User: The target is a UPF0175 family protein from Helicobacter.

Target sequence: MKTIQLSVPDEMATLIGNADEQAQILQKALLLYPRIKDQSISYGRAAEILGMKKLDLLDIYGQIGIPIIDYSVAEAQVDLECLKKILKTKPH

Starting minibinder: GPKKPTPEEAEKIARVHVKYAKIQFKKYAKEVGPEALIANAPILYVALGIRLYALVYDVDPKDLKQ

Backbone model:
């Protein structure tokens, strides 16, 4: 485990410095999220870095409404049509 | 990975599935209408579950390569 120094605005230091344990976990997950978003790391790798299960990390992001599953409405409509055909014609 | 989940893991996946379903349902209703959401919600929920399972067990949507 390493400690790093970050220069932050004074108000930000006050807000994040008073975080309880649960808020600190969320803060670390949020600090790491841009590296997931820009594809530098996977969700699985991010979970390993944070010392938690992948599902626990997905739960944290889902709690605050981050749309981690990149699932457009167009993709959803394609999947709906595919599943409707499977359910009507033949089970797998 | 295709490893079978434990009962505790399965329960947590189900809770996470509901969280992401709320996000997706809101998006779908906004873009195609609430009547279309109601008509398709059960199938949309299943489709999302498949994508969530793939993400949990070795597939990240951004890491998909096939």
């Amino acid at each position: 485990m390493k400690t790093i120094q970050l220069s932050v605005p004074d108000e930000m230091a006050t807000l994040i410095g008073n975080a309880d344990e649960q808020a600190q976990i969320l803060q670390k997950a949020l600090l790491l999220y841009p590296r997931i978003k820009d594809q530098s790391i996977s969700y699985g790798r991010a979970a390993e870095i944070l010392g938690m299960k992948k599902l626990d990390l997905l739960d944290i992001y889902g709690q605050i409404g981050i749309p981690i599953i990149d699932y457009s409405v167009a993709e959803a409509q394609v999947d709906l049509e595919c599943l409707k055909k499977i359910l009507k014609t033949k089970p797998h | 990975g295709p490893k079978k989940p434990t009962p505790e893991e399965a329960e947590k996946i189900a809770r996470v599935h509901v969280k992401y379903a709320k996000i997706q349902f809101k998006k779908y209703a906004k873009e195609v209408g609430p009547e279309a959401l109601i008509a398709n919600a059960p199938i949309l929920y299943v489709a999302l579950g498949i994508r969530l399972y793939a993400l949990v067990y070795d597939v990240d949507p951004k890491d998909l390569k096939q």

All structures and binding effects discussed here are computed, not measured.

Does p.Glu8Lys + p.Lys19Arg in the binder damage the interface?

Advisor: No, predicted binding holds. Binder residue 19 keeps its salt bridge to target Asp59, trading a hydrogen bond to target Gln63 for packing against Gly62 and Gln63. Binder position 8 makes no lasting contact either way. The starting design remains the template, which only an improved variant replaces.

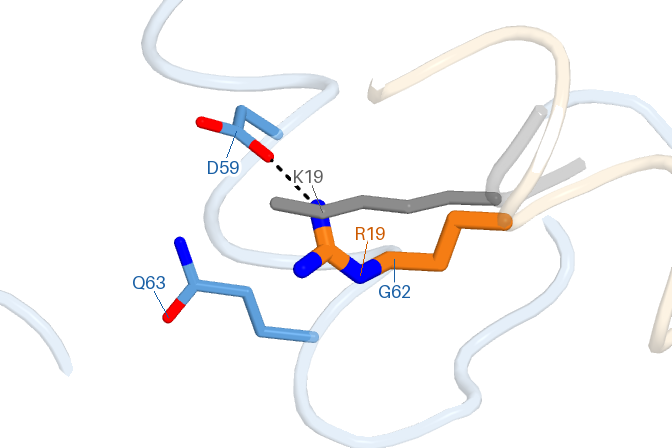
Binder p.Lys19Arg, old side chain gray and new orange, with target Asp59, Gly62 and Gln63 in blue. These views use one predicted model apiece and draw its polar contacts as dashes; the text counts only contacts that most of the models share.

User: Does p.Tyr28Asn + p.Leu55Met lose or gain affinity?

Advisor: Neither, by prediction. Binder Asn28 gives up the tyrosine's contacts with target Ala76 and Leu80 but hydrogen-bonds to the target's Val73 backbone. Binder Met55 keeps leucine's packing against target Tyr43 and Leu58 and adds Ile69. Gains and losses may cancel.

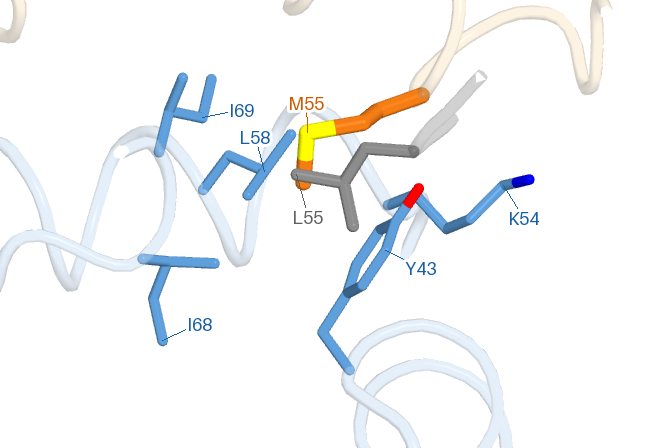
Binder p.Leu55Met with target Tyr43, Leu58 and Ile69.

User: Is p.Lys27Thr + p.Asp63Thr a stronger or weaker binder than the template?

Advisor: Neither; it is modelled as equivalent. Binder Thr27 loses lysine's hydrogen bond to the target's Tyr71 backbone and only grazes Val73, suggesting those contacts are dispensable here. Binder position 63 stays unengaged.

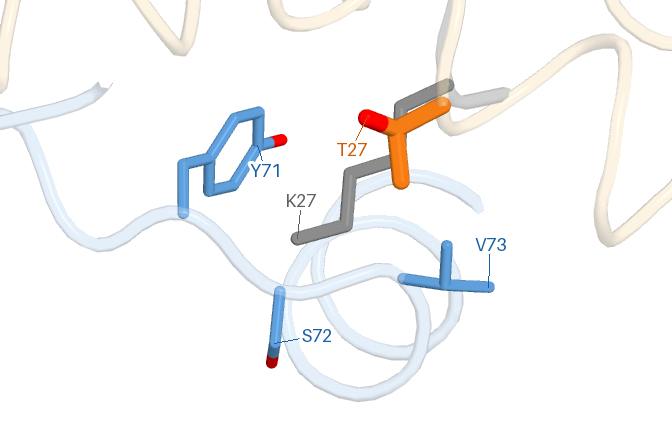
Binder p.Lys27Thr with target Tyr71, Ser72 and Val73.

User: I only have budget for improved binding. Does p.Tyr28Asn + p.Ala47Arg qualify?

Advisor: It doesn't; predicted binding goes down, and the complex cannot be modelled reliably. Binder Ala47, on the second helix, lightly touches target Tyr71, Asp79 and Leu83. Since Asn28 is tolerated in another pairing, crowding by arginine is a plausible cause.

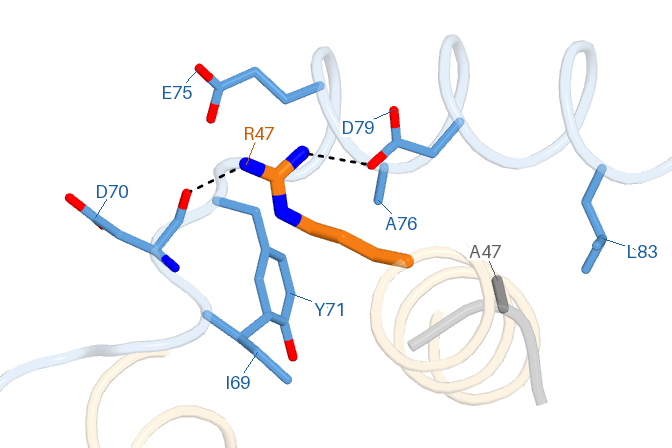
Binder p.Ala47Arg with target Tyr71, Asp79 and Leu83.

User: Does p.Asn40Asp + p.Asp60Met harm the interface?

Advisor: No, binding is expected to hold. Binder residue 40 still rests against target Leu80 and adds a salt bridge to Lys84, perhaps offset by the cost of pulling charges from water. Binder position 60 has no stable partner before or after.

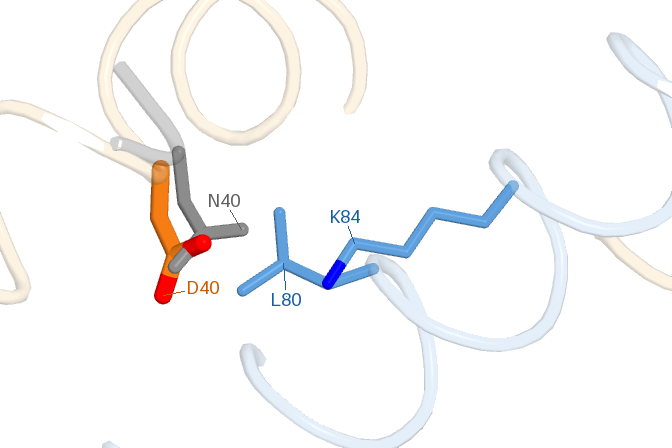
Binder p.Asn40Asp with target Leu80 and Lys84.

User: Does p.Tyr20Ala + p.Asp63Val lose or gain affinity?

Advisor: It gains a great deal of predicted affinity and becomes the template. On the binder's first helix, Tyr20 lies against target Leu58, Gly62, Ile68 and Ile69 and makes two hydrogen bonds to the target backbone; alanine keeps none of this. Binder loop residue 63, previously unengaged, now brushes target Cys82, Leu83 and Ile86.

Removing the bulky ring may let the helix settle differently, as binder Arg15 and Lys27 gain salt bridges to target Asp59 and Asp70. Valine may also suit its nonpolar neighbours, so neither mutation can take sole credit.

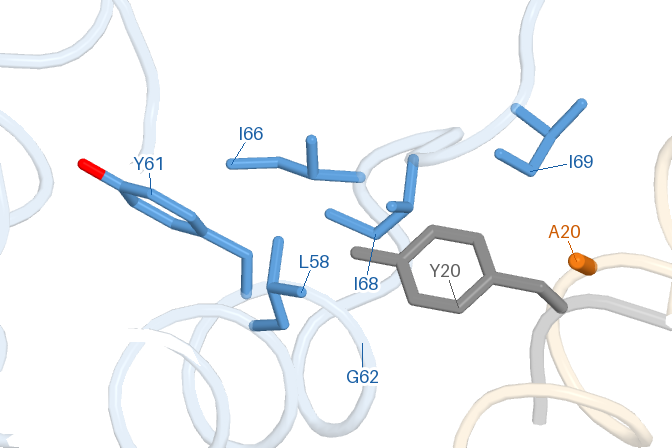
Binder p.Tyr20Ala with target Leu58, Gly62, Ile68 and Ile69.

User: Which describes p.Val16Leu + p.Ile23His: stronger or weaker?

Advisor: A stronger binder, by prediction, and the new template. Binder Leu16 keeps valine's contacts with target Asp59 and Ile68 and also reaches Leu58. Binder residue 23 stays against target Pro67, leaves Gly65 and gains a hydrogen bond to Asp70, which isoleucine's side chain cannot make. Fuller packing and the polar partnership may both contribute.

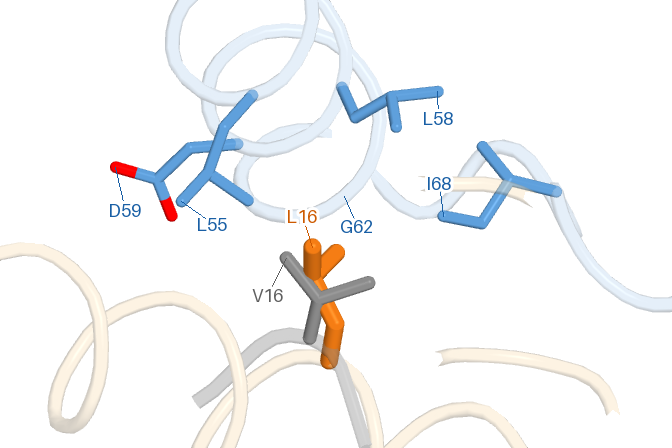
Binder p.Val16Leu with target Leu58, Asp59 and Ile68.

User: Does p.Glu9Asp + p.Val32Thr qualify as an improvement?

Advisor: It doesn't; computed binding is flat. Binder residue 9 still touches target Leu55 and gains a salt bridge to Lys53, but repulsion from nearby target Asp56 may cancel the benefit. Binder position 32 only skims the target with either side chain.

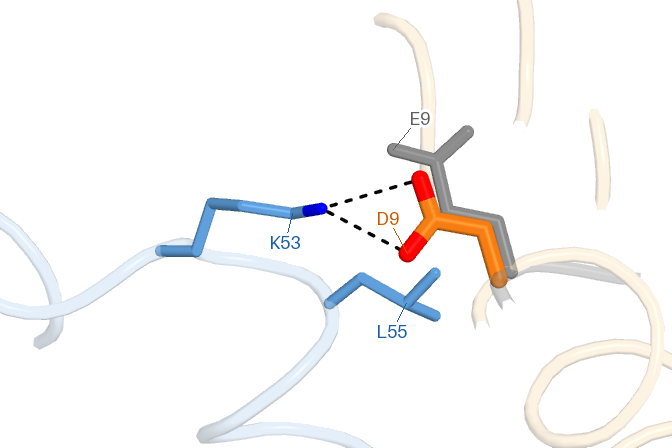
Binder p.Glu9Asp with target Lys53 and Leu55.

User: Does p.Arg15Met + p.Arg51Gly damage the interface?

Advisor: Yes, predicted binding suffers badly. Two salt bridges disappear: binder Arg15 to target Asp59, and binder Arg51 to target Asp79. Methionine finds no lasting partner, while glycine scarcely reaches target Ile69 and Tyr71 and may also loosen the second helix. Their shares of the loss cannot be separated.

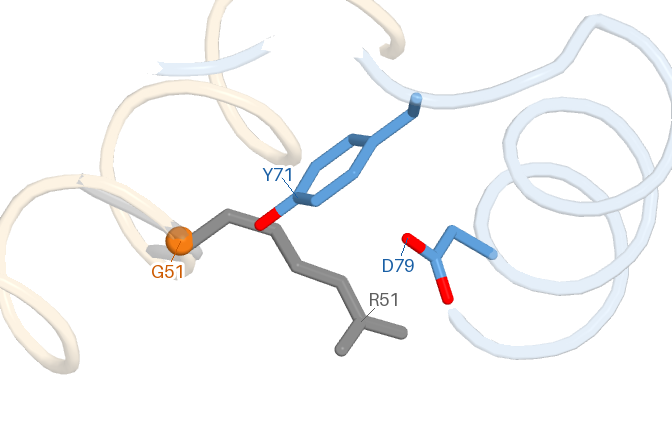
Binder p.Arg51Gly with target Tyr71 and Asp79.

User: Does affinity rise or fall with p.Ile43Met + p.Leu55Phe?

Advisor: Neither, as modelled. Binder Phe55 extends leucine's packing from target Leu58 to Tyr43, Lys54, Ile68 and Ile69. Binder residue 43 loses target Leu80 but retains Leu83, Lys84 and Leu87. Both sites seem to accept another hydrophobic side chain.

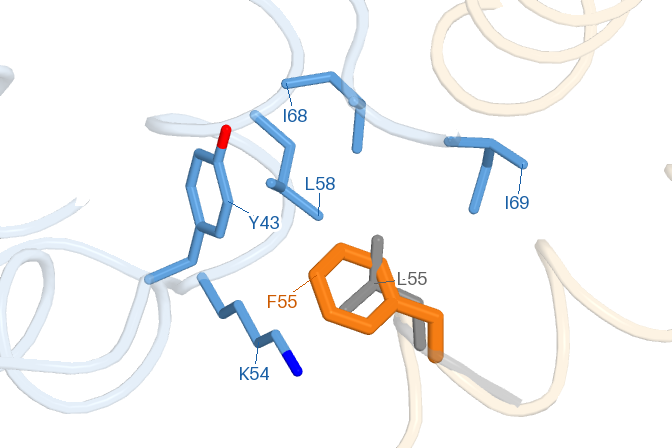
Binder p.Leu55Phe with target Tyr43, Leu58, Ile68 and Ile69.

User: Is p.Ala20Gly + p.Tyr28Glu stronger or weaker than the template?

Advisor: Weaker, by prediction. Without its methyl group, binder residue 20 nearly loses touch with target Ile69. Binder Glu28 keeps the contact with target Val73 and the hydrogen bond to Gln77, but not the ring's packing against Gln77. Thinner packing or glycine's flexibility within a helix could be responsible.

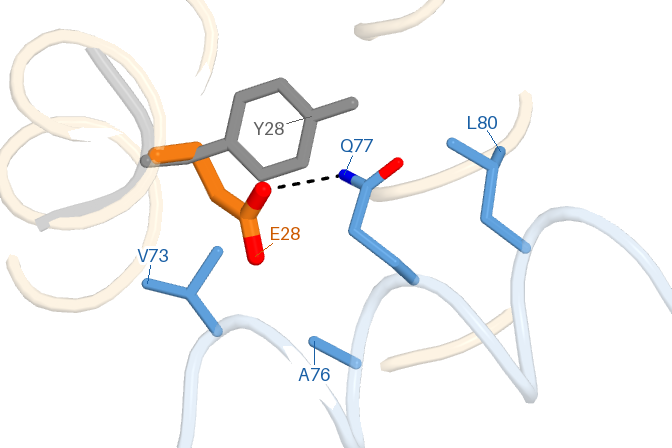
Binder p.Tyr28Glu with target Val73 and Gln77.

User: Does p.Ala47Ser + p.Leu55Tyr earn a place in my budget?

Advisor: It doesn't; modelled binding goes down. Binder Ser47 grazes target Asp79 and Leu83 just as alanine does, and binder Tyr55 keeps target Leu58 while adding Tyr43 and Ile68. These contacts don't explain the drop, though elsewhere binder Leu64 comes away from target Asp79 and Leu83.

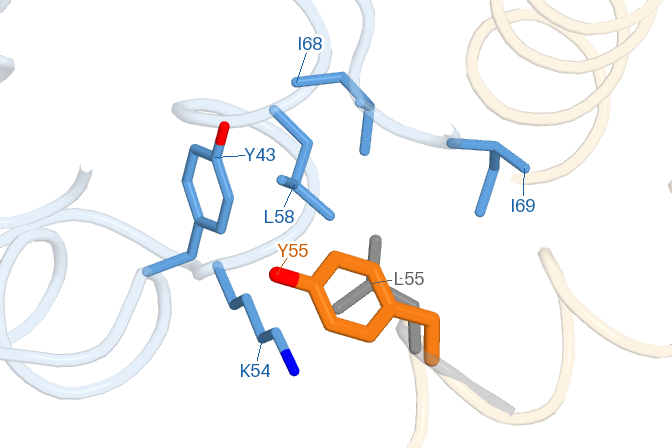
Binder p.Leu55Tyr with target Tyr43, Leu58 and Ile68.

User: Would p.Leu16Arg + p.Val56Trp hurt the interface?

Advisor: Yes, binding is predicted to suffer severely, with no trustworthy placement of the binder. In the template, binder Leu16 nestles against target Leu58, Asp59 and Ile68, and binder Val56 meets target Leu55. A partly buried charge or an oversized ring could disrupt that fit.

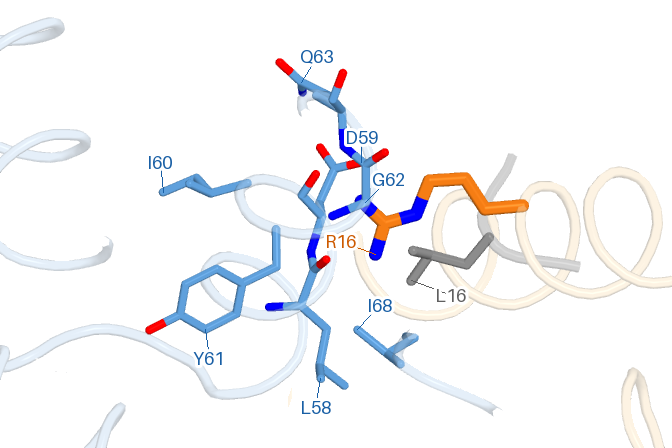
Binder p.Leu16Arg, laid onto the template's pose, with target Leu58, Asp59 and Ile68.

User: Does p.Ile13Arg + p.Val56Ile lose or gain affinity?

Advisor: Neither gain nor loss is predicted. Both binder positions contact target Leu55 before and after. Isoleucine is a modest step from valine, and arginine's hydrocarbon stem may stand in for the isoleucine it replaces.

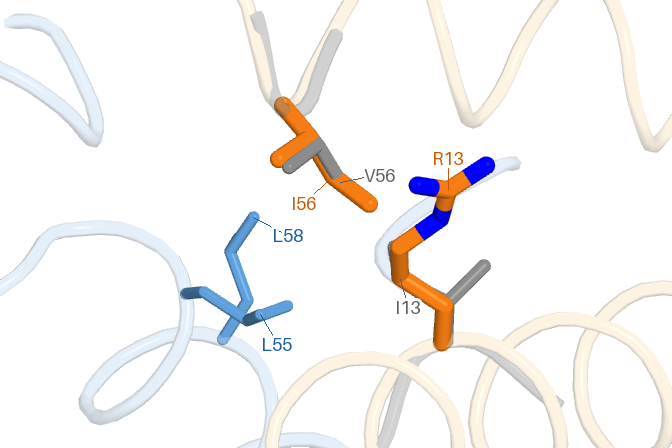
Binder p.Ile13Arg + p.Val56Ile with target Leu55 and Leu58.

User: Is p.Leu52Val + p.Gln66Ala a stronger binder or a weaker one?

Advisor: Neither; it is expected to bind equivalently. Binder Leu52 only brushes target Ile68 and Ile69, and valine still brushes the latter. Binder residue 66 stays in marginal contact with target Cys82, so there seems little to lose.

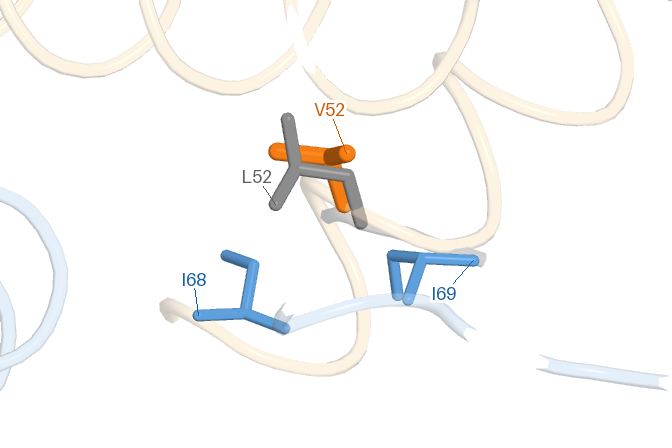
Binder p.Leu52Val with target Ile68 and Ile69.

User: Does p.His23Arg + p.Glu31Asn qualify for my budget?

Advisor: It doesn't; computed binding falls sharply. Binder Arg23 still touches target Pro67 but loses histidine's packing and hydrogen bond with Asp70, despite its complementary charge. Binder residue 31 also loses most of its contact with target Val73. Either change could matter.

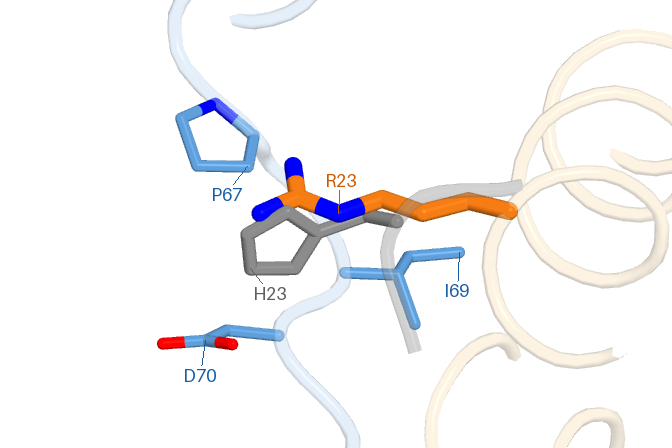
Binder p.His23Arg with target Pro67 and Asp70.

User: Does p.Val46Trp + p.Leu55Asp damage the interface?

Advisor: Yes, predicted binding is far weaker, and no dependable complex emerges. In the template, binder Val46 rests on target Leu83 and binder Leu55 on target Leu58. Tryptophan may be too large, and aspartate would bring a charge into a largely nonpolar patch.

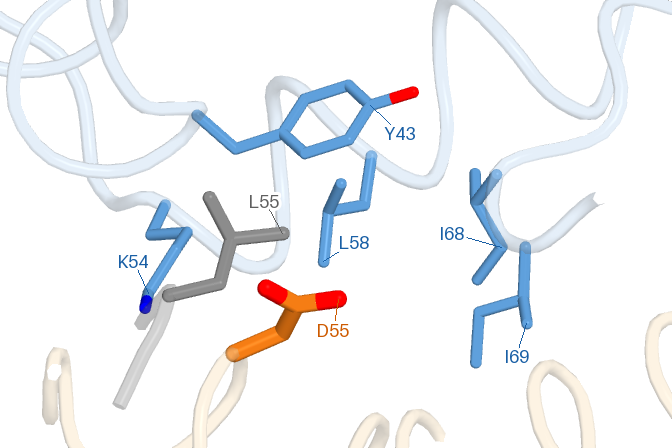
Binder p.Leu55Asp with target Tyr43, Lys54 and Leu58.

User: Which design is best overall, and what does this target want?

Advisor: The best carries p.Val16Leu + p.Tyr20Ala + p.Ile23His + p.Asp63Val and is predicted to bind far better than the start.

Final sequence: GPKKPTPEEAEKIARLHVKAAKHQFKKYAKEVGPEALIANAPILYVALGIRLYALVYDVDPKVLKQ

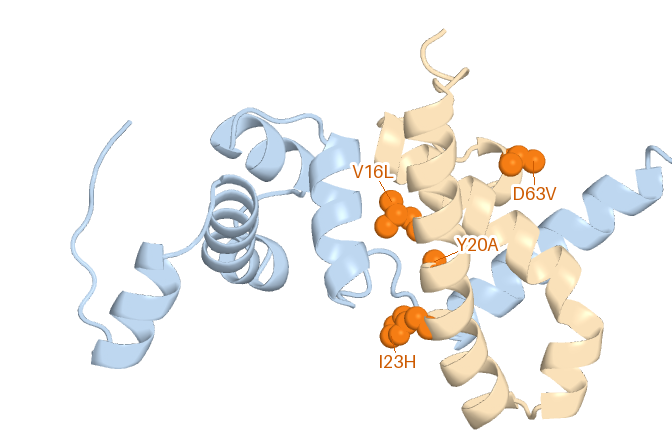
The final complex, target pale blue and binder pale orange, with side chains that differ from the start as orange spheres.

Because the mutations come in pairs, preferences at single positions are inferences. On the binder's first helix, the predictions favor leucine at 16 against target Leu58 and Ile68, a small alanine at 20 against target Ile69, and histidine at 23 bonding to target Asp70. They also favor keeping binder Arg15 and Arg51 opposite target Asp59 and Asp79.

Nonpolar side chains appear to suit binder positions 43, 46, 63 and 64, along the target helix bearing Leu83, and binder position 55 accepts leucine, methionine or phenylalanine. The predictions disfavor variants that put charge at binder 16 or 55, arginine at 23 or 47, tryptophan at 46 or 56, or glycine at 20 or 51, as well as serine at 47 paired with tyrosine at 55.